# Tuning a nanobody against FliS

The target is the flagellar protein FliS from Brockia lithotrophica.

Target sequence: MAVGEPEYPRAAAQAYEVQRVYSAPPEELVLLLYEAGARHGRRAIAALERRNFEEAHLRIVKMQDVLDSLLAGLREDLPLGRELAALYRFYKDHLVAANVRKDPVRVREAVEFFEEMAATWREAVRRARSAQGAAAERSV

Starting nanobody, numbered sequentially rather than by an antibody scheme: QVQLVESGGGLVRTGGSLRLSCAASGSILRRSIVKWYRQAPGLQREWIATIEPSGNTSYASSVEGRFTGSRENEETVYLYLNNLEPEDTAVYYCEVIHARLLQSYWGQGTQVTVSS

Here is the predicted structure of the unmutated complex.
Amino acid sequence: MAVGEPEYPRAAAQAYEVQRVYSAPPEELVLLLYEAGARHGRRAIAALERRNFEEAHLRIVKMQDVLDSLLAGLREDLPLGRELAALYRFYKDHLVAANVRKDPVRVREAVEFFEEMAATWREAVRRARSAQGAAAERSV
Amino acid sequence: QVQLVESGGGLVRTGGSLRLSCAASGSILRRSIVKWYRQAPGLQREWIATIEPSGNTSYASSVEGRFTGSRENEETVYLYLNNLEPEDTAVYYCEVIHARLLQSYWGQGTQVTVSS
């Protein structure tokens, strides 16, 4: 075990930090943004398969708008916030390339990112709410 | 669960070079942020480098110009340590941050020892 690193509280500390990286607790709003990004991406892929490049373009731009919304609420002065910002900017550039090339593989990679973030965020919020409920009961 | 392995440490003389490797199971590194840290005996863990998925890098002032992070394939991220000095002696760790994992994962570390 590395010196100064707690063995198991790190997972709990990271879940708590996920909640803190946004200015207010709009945990449900952040989740809805991830879900919207994934939905737009699936529709963009369907549009690309039909060679409807105008619809594909609009849907990919909406995925970028989701990333912009996520960036706008993010506390980048915190370590996890800085890392999330780097990921959001990477996928925004990824989607620009996908749109220029009409590349459904890159769009699918961004959809996977949104789906993974939604799942991770849902679990982190669930853990944090359970911890808050337990603490409230003990203080009664 | 993701398995994370650092390797490439060893004993070198002052002025020597080493290449550290960070490998992760599941082919997750291509879309991950990789950060390098080191911890010398009795000191706090020190951040030293960040390698973003884009390939962009940043470094602590203590190592800038001597250490270089690199993505050479999808399964491994490297840290090249050049012009090593005795104060670089430490256990070196990589940390991987990916959406699926959103938690930090650390390996056992790899020992770097720089002799005078």
């Amino acid at each position: 075990m590395a010196v100064g690193e707690p063995e198991y509280p790190r997972a709990a500390a990271q879940a708590y930090e996920v909640q803190r990286v946004y200015s207010a607790p709009p945990e449900e709003l952040v989740l809805l943004l991830y879900e919207a990004g994934a939905r737009h991406g699936r529709r963009a892929i369907a549009a690309l398969e039909r060679r409807n490049f105008e619809e594909a373009h609009l849907r990919i731009v909406k995925m970028q708008d989701v990333l912009d919304s996520l960036l706008a609420g993010l506390r980048e002065d915190l370590p996890l916030g800085r890392e999330l910002a780097a990921l959001y900017r990477f996928y925004k550039d990824h989607l620009v390339a996908a749109n220029v090339r009409k590349d459904p593989v890159r769009v699918r990679e961004a959809v996977e990112f949104f789906e993974e973030m939604a799942a991770t965020w849902r679990e982190a919020v669930r853990r944090a709410r359970s911890a808050q409920g337990a603490a409230a009961e003990r203080s009664v | 669960q993701v398995q994370l392995v650092e390797s490439g440490g060893g004993l070198v003389r002052t002025g020597g070079s080493l290449r550290l490797s960070c490998a992760a199971s599941g082919s997750i590194l291509r879309r991950s942020i990789v950060k390098w840290y080191r911890q010398a005996p009795g000191l706090q863990r020190e951040w030293i480098a960040t390698i973003e998925p884009s390939g962009n890098t940043s470094y602590a002032s203590s190592v800038e110009g001597r250490f270089t992070g690199s993505r050479e394939n999808e399964e491994t991220v490297y840290l090249y340590l050049n012009n090593l000095e005795p104060e670089d002696t430490a256990v070196y760790y990589c940390e991987v941050i990916h959406a699926r994992l959103l938690q930090s994962y650390w390996g056992q570390g790899t020992q770097v020892t720089v002799s005078s």

All structures and binding outcomes here are computer predictions, not laboratory measurements.

## Round 1: Glu52→Ile/Ala99→Glu

The binder's Glu52, in the CDR2 loop, only grazes target Ala86. Ala99, in CDR3, rests against the target's helical Phe113, Glu116 and Met117, and its backbone hydrogen-bonds to Thr120.

The pair of swaps ranks far lower, so the starting nanobody remains the working design. No reliable binding arrangement emerges. A glutamate at 99 would plausibly suffer between hydrophobic side chains and acidic Glu116, but either swap could be responsible.

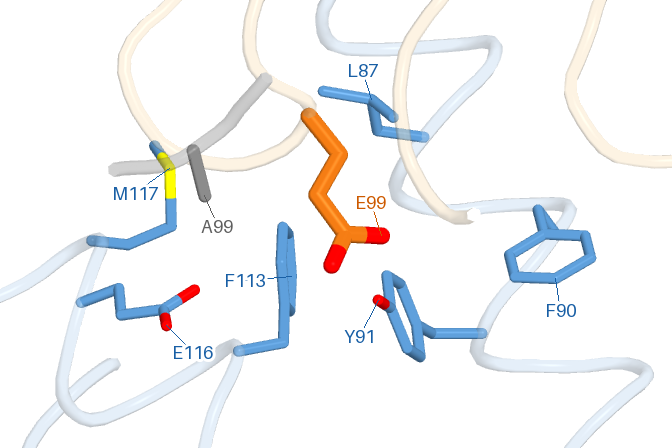
Ala99→Glu overlaid on the earlier pose, with the old side chain gray, the new one orange, and target residues including Phe113, Glu116 and Met117 blue. Only one of the repeated predictions is pictured each time, with dashes for its possible hydrogen bonds; only those that persist from model to model count as bonds in the text.

## Round 2: His98→Arg

His98 in CDR3 makes only marginal contact with target Glu116. With arginine there, the nanobody ranks higher and becomes the working design.

Arg98 forms a salt bridge with Glu116, probably helped by its greater reach and dependable positive charge. The pose also shifts: binder Glu95 pairs with target Arg10, and binder Leu102 gains target Gln14 and Ala124, while binder Gln103 leaves Gln14.

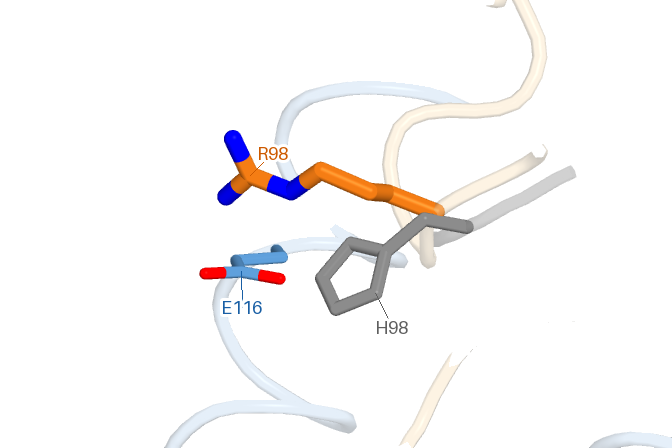
His98→Arg beside target Glu116.

## Round 3: Leu102→Trp/Gln103→Arg/Ser104→Gln

Further along CDR3, Leu102 lies against target Gln14, Thr120, Glu123, Ala124 and Arg127. Binder Gln103 contacts target Pro6, and Ser104 skims the target's Glu5, Pro6 and Arg10.

This combination ranks higher, and all three swaps carry forward. Trp102 meets target Ala11, Ala15 and Ala124, Arg103 makes a salt bridge to target Glu7, and Gln104 brushes target Arg10 and Gln14. Both the ring against small hydrophobic residues and the new charge pair may help, but their effects cannot be separated.

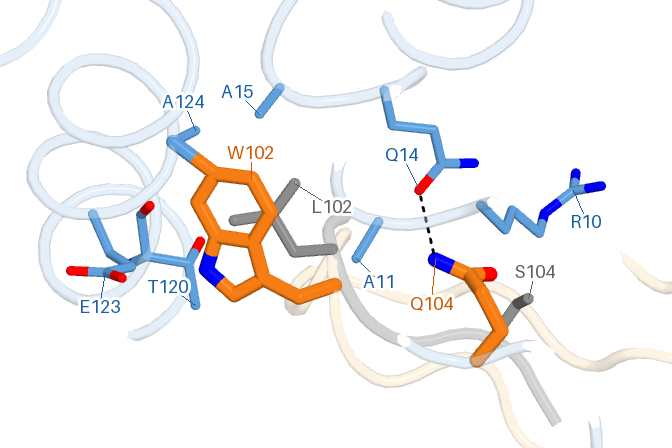
Leu102→Trp/Ser104→Gln with target residues including Arg10, Ala11, Gln14, Ala15 and Ala124.

## Round 4: Trp102→His

Binder Trp102, lying against target Ala11, Ala15 and Ala124, gives way to a smaller, more polar ring. The variant ranks about level, and the working design keeps tryptophan.

His102 contacts target Thr120 and Glu123 and has a backbone hydrogen bond to Gln14, while binder Leu101 gains target Met117. These interactions may make up for the lost alanine contacts.

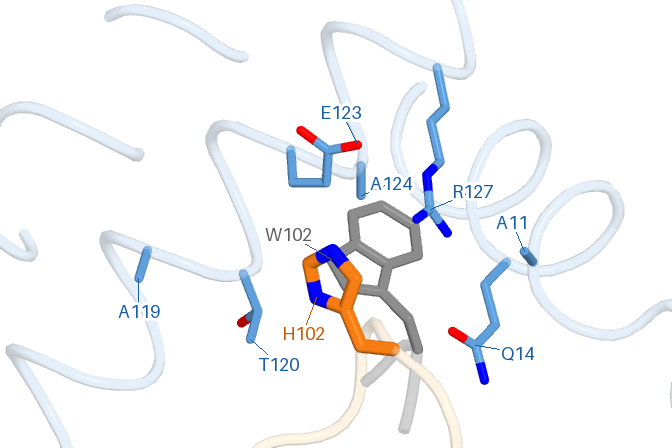
Trp102→His near target Ala11, Gln14, Thr120, Glu123 and Ala124.

## Round 5: Pro53→Trp/Ser54→Tyr/Trp102→His

In CDR2, Pro53 sits against target Phe90, which neighbouring Ser54 hardly reaches. Binder Trp102 again starts beside the target's alanines.

The result ranks far lower and is dropped, with no trustworthy placement on FliS. Since His102 alone makes little difference, suspicion falls on the CDR2 swaps, whose large rings may not fit beside Phe90.

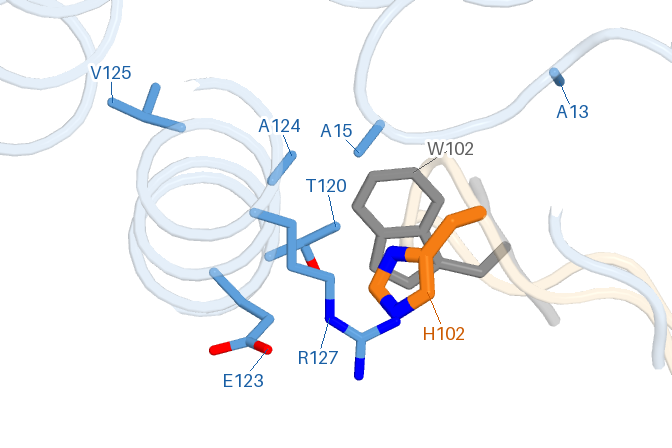
Trp102→His among target Ala13, Ala15, Thr120, Glu123, Ala124 and Arg127.

## Round 6: Ala99→Gly/Trp102→Phe

Binder Ala99 touches target Phe113, Glu116 and Met117 and bonds to Thr120 through its backbone. Trp102 spans target Ala11, Ala15 and Ala124. Shrinking both gives a design that ranks higher, and it takes over as the working design.

In a shifted pose, Gly99 makes backbone hydrogen bonds to target Glu116 and Thr120. Binder Leu101 adds one to Thr120, although binder Arg31 loses its bond to the backbone of target Glu109. Phe102 nestles between the target's Ala13, Gln14, Ala15 and Val18 and its helical Thr120, Glu123, Ala124 and Arg127. Glycine may let the loop settle closer while phenylalanine fills this space, but neither swap is tested alone.

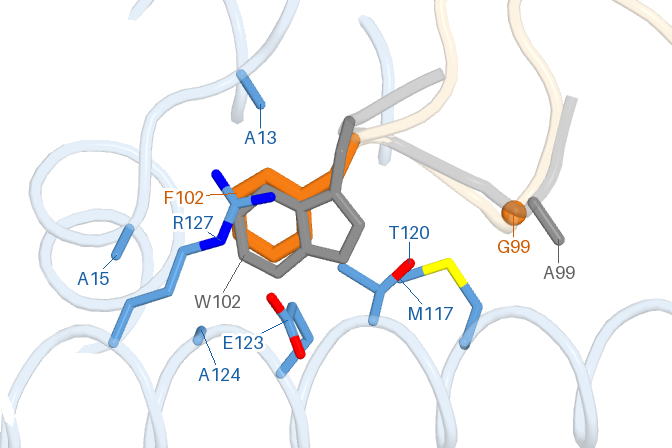
Ala99→Gly/Trp102→Phe with target Ala13, Ala15, Met117, Thr120, Ala124 and Arg127.

## Round 7: Glu52→Met/Phe102→Lys

Binder Glu52 now leans on target Ala86, and Phe102 has the broad contacts just described. Replacing both sends the design far lower in the ranking, so neither swap stays.

The predicted complex is too uncertain to read. Putting a charged lysine into a largely nonpolar site near target Arg127 is a likely cost, though Met52 may contribute.

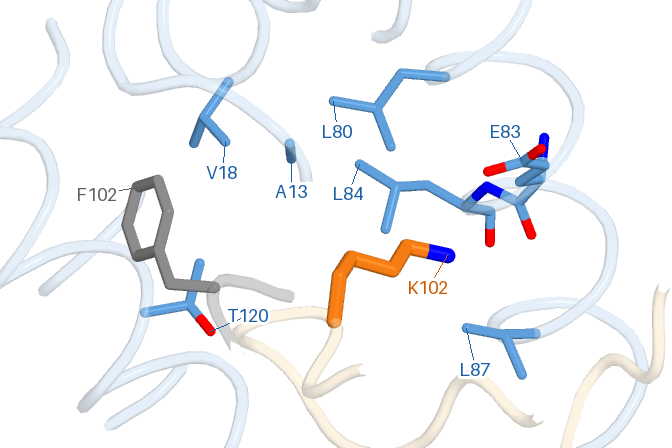
Phe102→Lys overlaid on the earlier pose, with target Ala13, Val18, Leu80, Leu84 and Thr120.

## Round 8: Arg31→Lys

Arg31 in CDR1 lies along target Phe90, Tyr91 and Glu109 and forms a salt bridge with Glu112. Lysine carries the same charge, yet the variant ranks far lower and arginine stays.

Lys31 retains only the Glu109 contact. Elsewhere, binder Leu101 loses target Thr120, and Phe102 loses target Arg127. Charge alone seems insufficient: arginine's longer side chain and flat tip can probably meet the aromatic rings and Glu112 together.

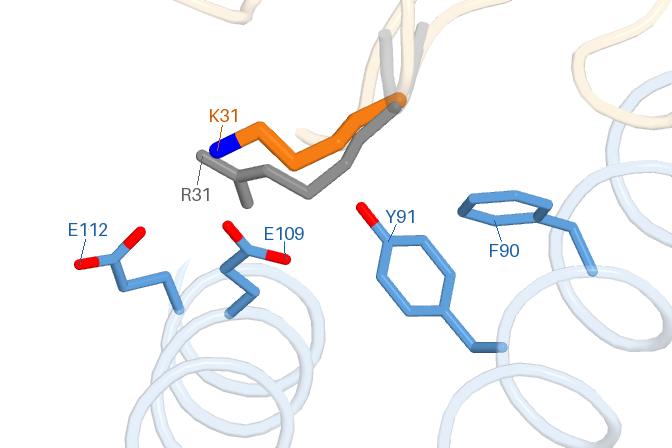
Arg31→Lys with target Phe90, Tyr91, Glu109 and Glu112.

## Round 9: Glu95→Asp

Glu95, at the base of CDR3, by now only brushes target Arg10 and Ala11. The shorter acid ranks lower and is not kept.

Asp95 gains a salt bridge to Arg10, and binder Lys35 is no longer close to that like charge. However, the pose shifts, Gly99 loses its bond to target Glu116, and Phe102 trades target Val18 for Ala11. These losses may outweigh the better local electrostatics.

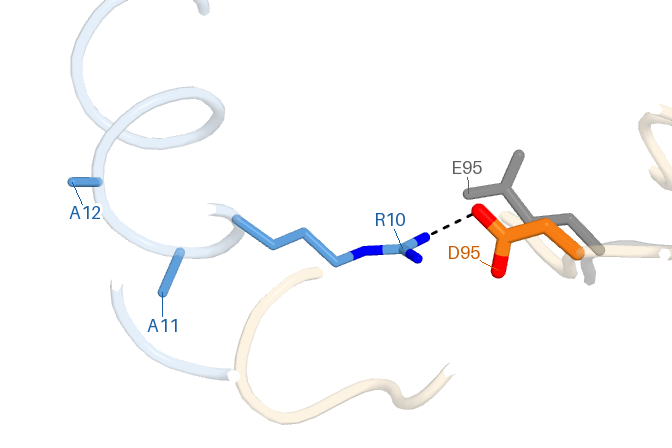
Glu95→Asp beside target Arg10, Ala11 and Ala12.

## Round 10: Arg31→Gln/Gly99→Thr/Phe102→Leu

Binder Arg31 engages target Phe90, Tyr91, Glu109 and Glu112. Gly99 bonds to target Glu116 and Thr120, and Phe102 fills the site around target Val18 and Ala124. This variant ranks far lower, leaving the working design unchanged.

Gln31 hydrogen-bonds to Tyr91 but lacks the Glu112 salt bridge. Thr99 touches target Phe113, Glu116 and Met117 without glycine's backbone bonds, and Leu102 scarcely reaches the target. As the pose moves, binder Arg100 loses Glu116 and Leu101 its bond to Thr120. All three swaps could share the blame.

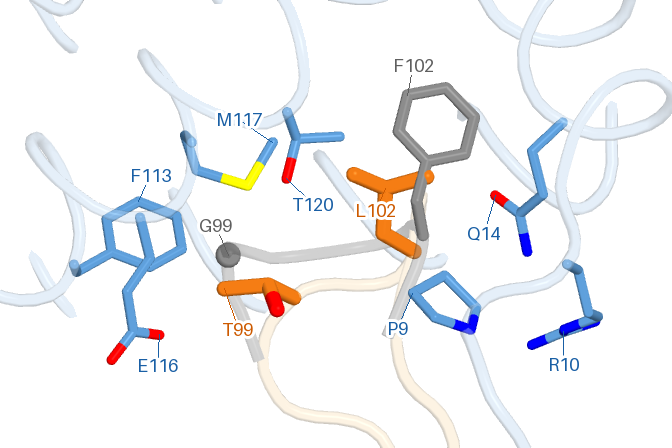
Gly99→Thr/Phe102→Leu with target Gln14, Phe113, Glu116, Met117 and Thr120.

## Round 11: Gly99→Arg

Binder Gly99, whose backbone bonds to target Glu116 and Thr120, receives a long, positive side chain. The design ranks far lower and is discarded.

No dependable pose is predicted. Despite the nearby acid, there is probably too little room for arginine.

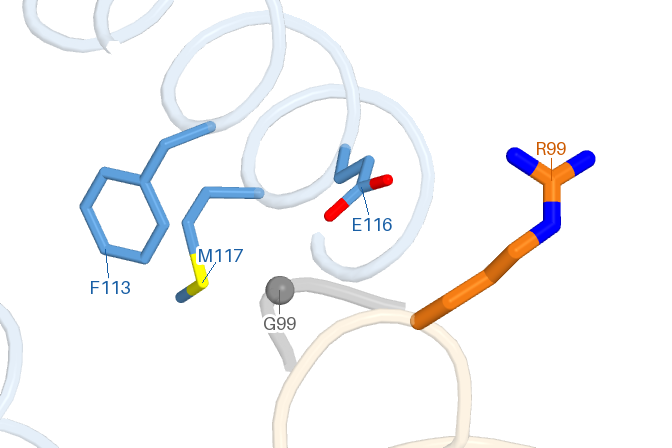
Gly99→Arg overlaid on the earlier pose, beside target Phe113, Glu116 and Met117.

## Round 12: Gly99→Ser

A small polar residue replaces the same glycine, next to target Glu116 and Thr120. Serine ranks lower, so glycine remains.

Ser99 contacts target Phe113 and Met117 and hydrogen-bonds to Glu116. The pose shifts, with binder Arg100 leaving Glu116 and binder Leu101 gaining target Trp121 but losing its Thr120 bond. Even a small side chain appears to disturb the close backbone fit.

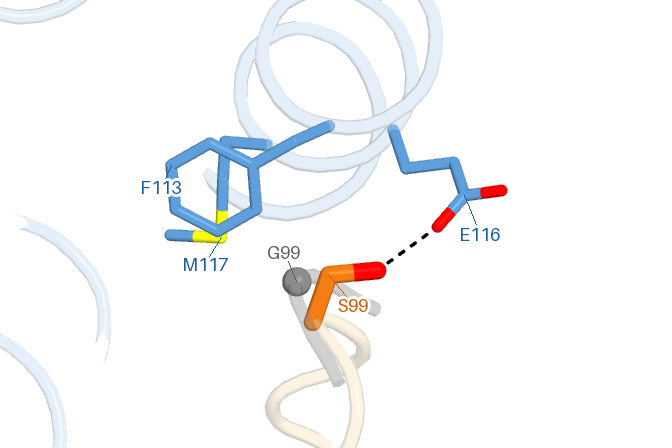
Gly99→Ser with target Phe113, Glu116 and Met117.

## Round 13: Arg31→Lys/Ile33→Phe/Gly99→Phe

Ile33 in CDR1 rests on target Glu83 and Leu87. Binder Arg31 spans the target's aromatic pair and Glu112, while Gly99 bonds to the helix at Glu116 and Thr120.

Together the swaps rank far lower and are set aside, with no credible complex to inspect. Lys31 is already costly alone and Phe99 probably crowds the helix, so Phe33 cannot be judged.

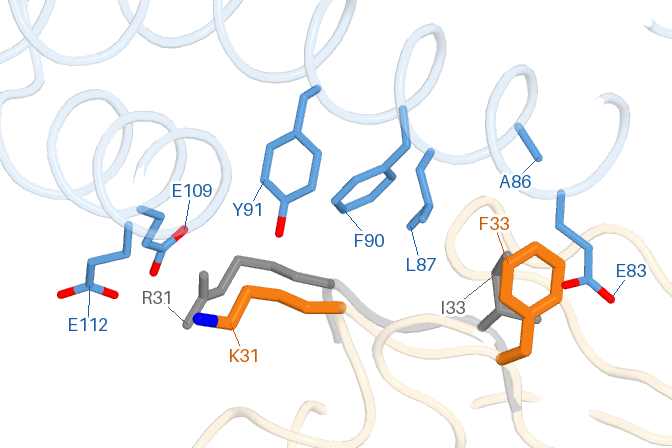
Arg31→Lys/Ile33→Phe near target Glu83, Leu87, Phe90, Tyr91 and Glu112.

## Round 14: Gly99→Leu

A hydrophobic side chain goes in where binder Gly99 bonds to target Glu116 and Thr120. It ranks far lower, and the working design stands.

In an altered pose, Leu99 touches target Phe113 and keeps the Thr120 bond, but the Glu116 bond disappears, as does binder Arg100's contact there. With polar, charged and hydrophobic replacements all falling behind, size is the likeliest problem.

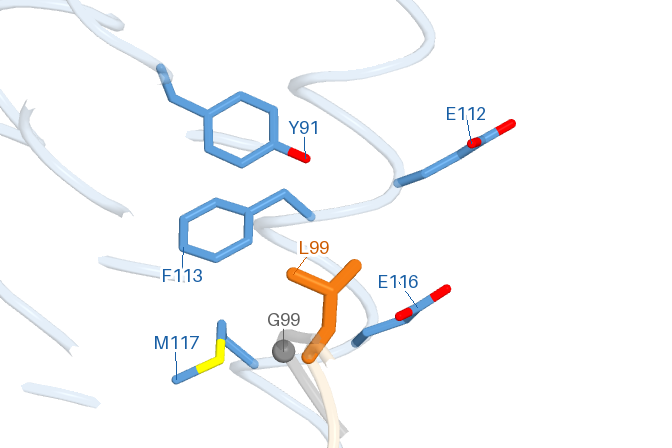
Gly99→Leu among target Tyr91, Glu112, Phe113, Glu116 and Met117.

## Round 15: Pro53→Met/Ile97→Ser

Binder Pro53 contacts target Phe90, and Ile97 in CDR3 lightly touches target Glu83 and Leu87. The pair ranks far lower and is not adopted.

The variant cannot be placed with confidence, so contacts offer no explanation. Losing proline's rigidity or isoleucine's hydrophobic bulk might unsettle the loops.

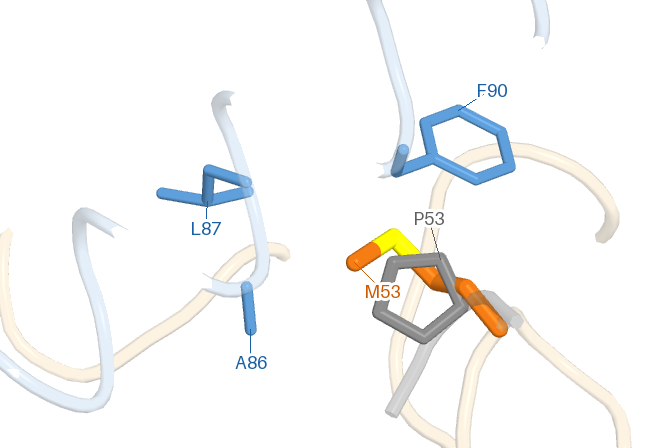
Pro53→Met beside target Ala86, Leu87 and Phe90.

## The final design and what FliS wants

The working design from round 6 is the best overall and ranks far higher than the start, with a confidently predicted interface. It carries His98→Arg/Ala99→Gly/Leu102→Phe/Gln103→Arg/Ser104→Gln.

Final sequence: QVQLVESGGGLVRTGGSLRLSCAASGSILRRSIVKWYRQAPGLQREWIATIEPSGNTSYASSVEGRFTGSRENEETVYLYLNNLEPEDTAVYYCEVIRGRLFRQYWGQGTQVTVSS

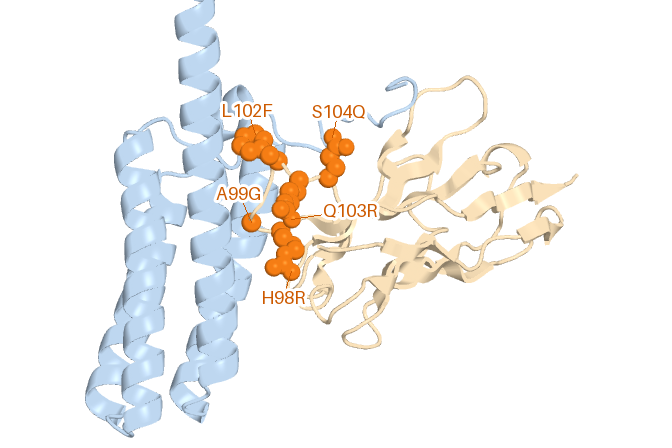
The whole final complex, with the target pale blue, the binder pale orange and side chains that differ from the start as orange spheres.

The predictions favor a CDR3 that lies close along the target helix bearing Glu116 and Thr120. Binder Arg98 supplies a salt bridge, while Gly99 and Leu101 supply backbone hydrogen bonds. Position 102 appears to suit a ring: histidine and tryptophan rank alike, and phenylalanine makes broad contacts when paired with Gly99. Arg103 and Gln104 make no notable final contacts, so their value is uncertain.

In CDR1, the predictions strongly favor arginine at 31, against target Phe90, Tyr91 and Glu112. Binder Arg30 and Lys35 pair with target Glu109 and Glu83 respectively, while binder Ile33, Glu52 and Pro53 cover the target helix from Glu83 to Phe90, though none of these is tested alone.

The predictions disfavor lysine at 31, aspartate at 95 and side chains larger than alanine's at 99. Less certainly, because the swaps come in groups, they also disfavor lysine at 102 and bulky residues around 53. Throughout, they tend to favor preserving the close fit of CDR3 over adding a contact that displaces it.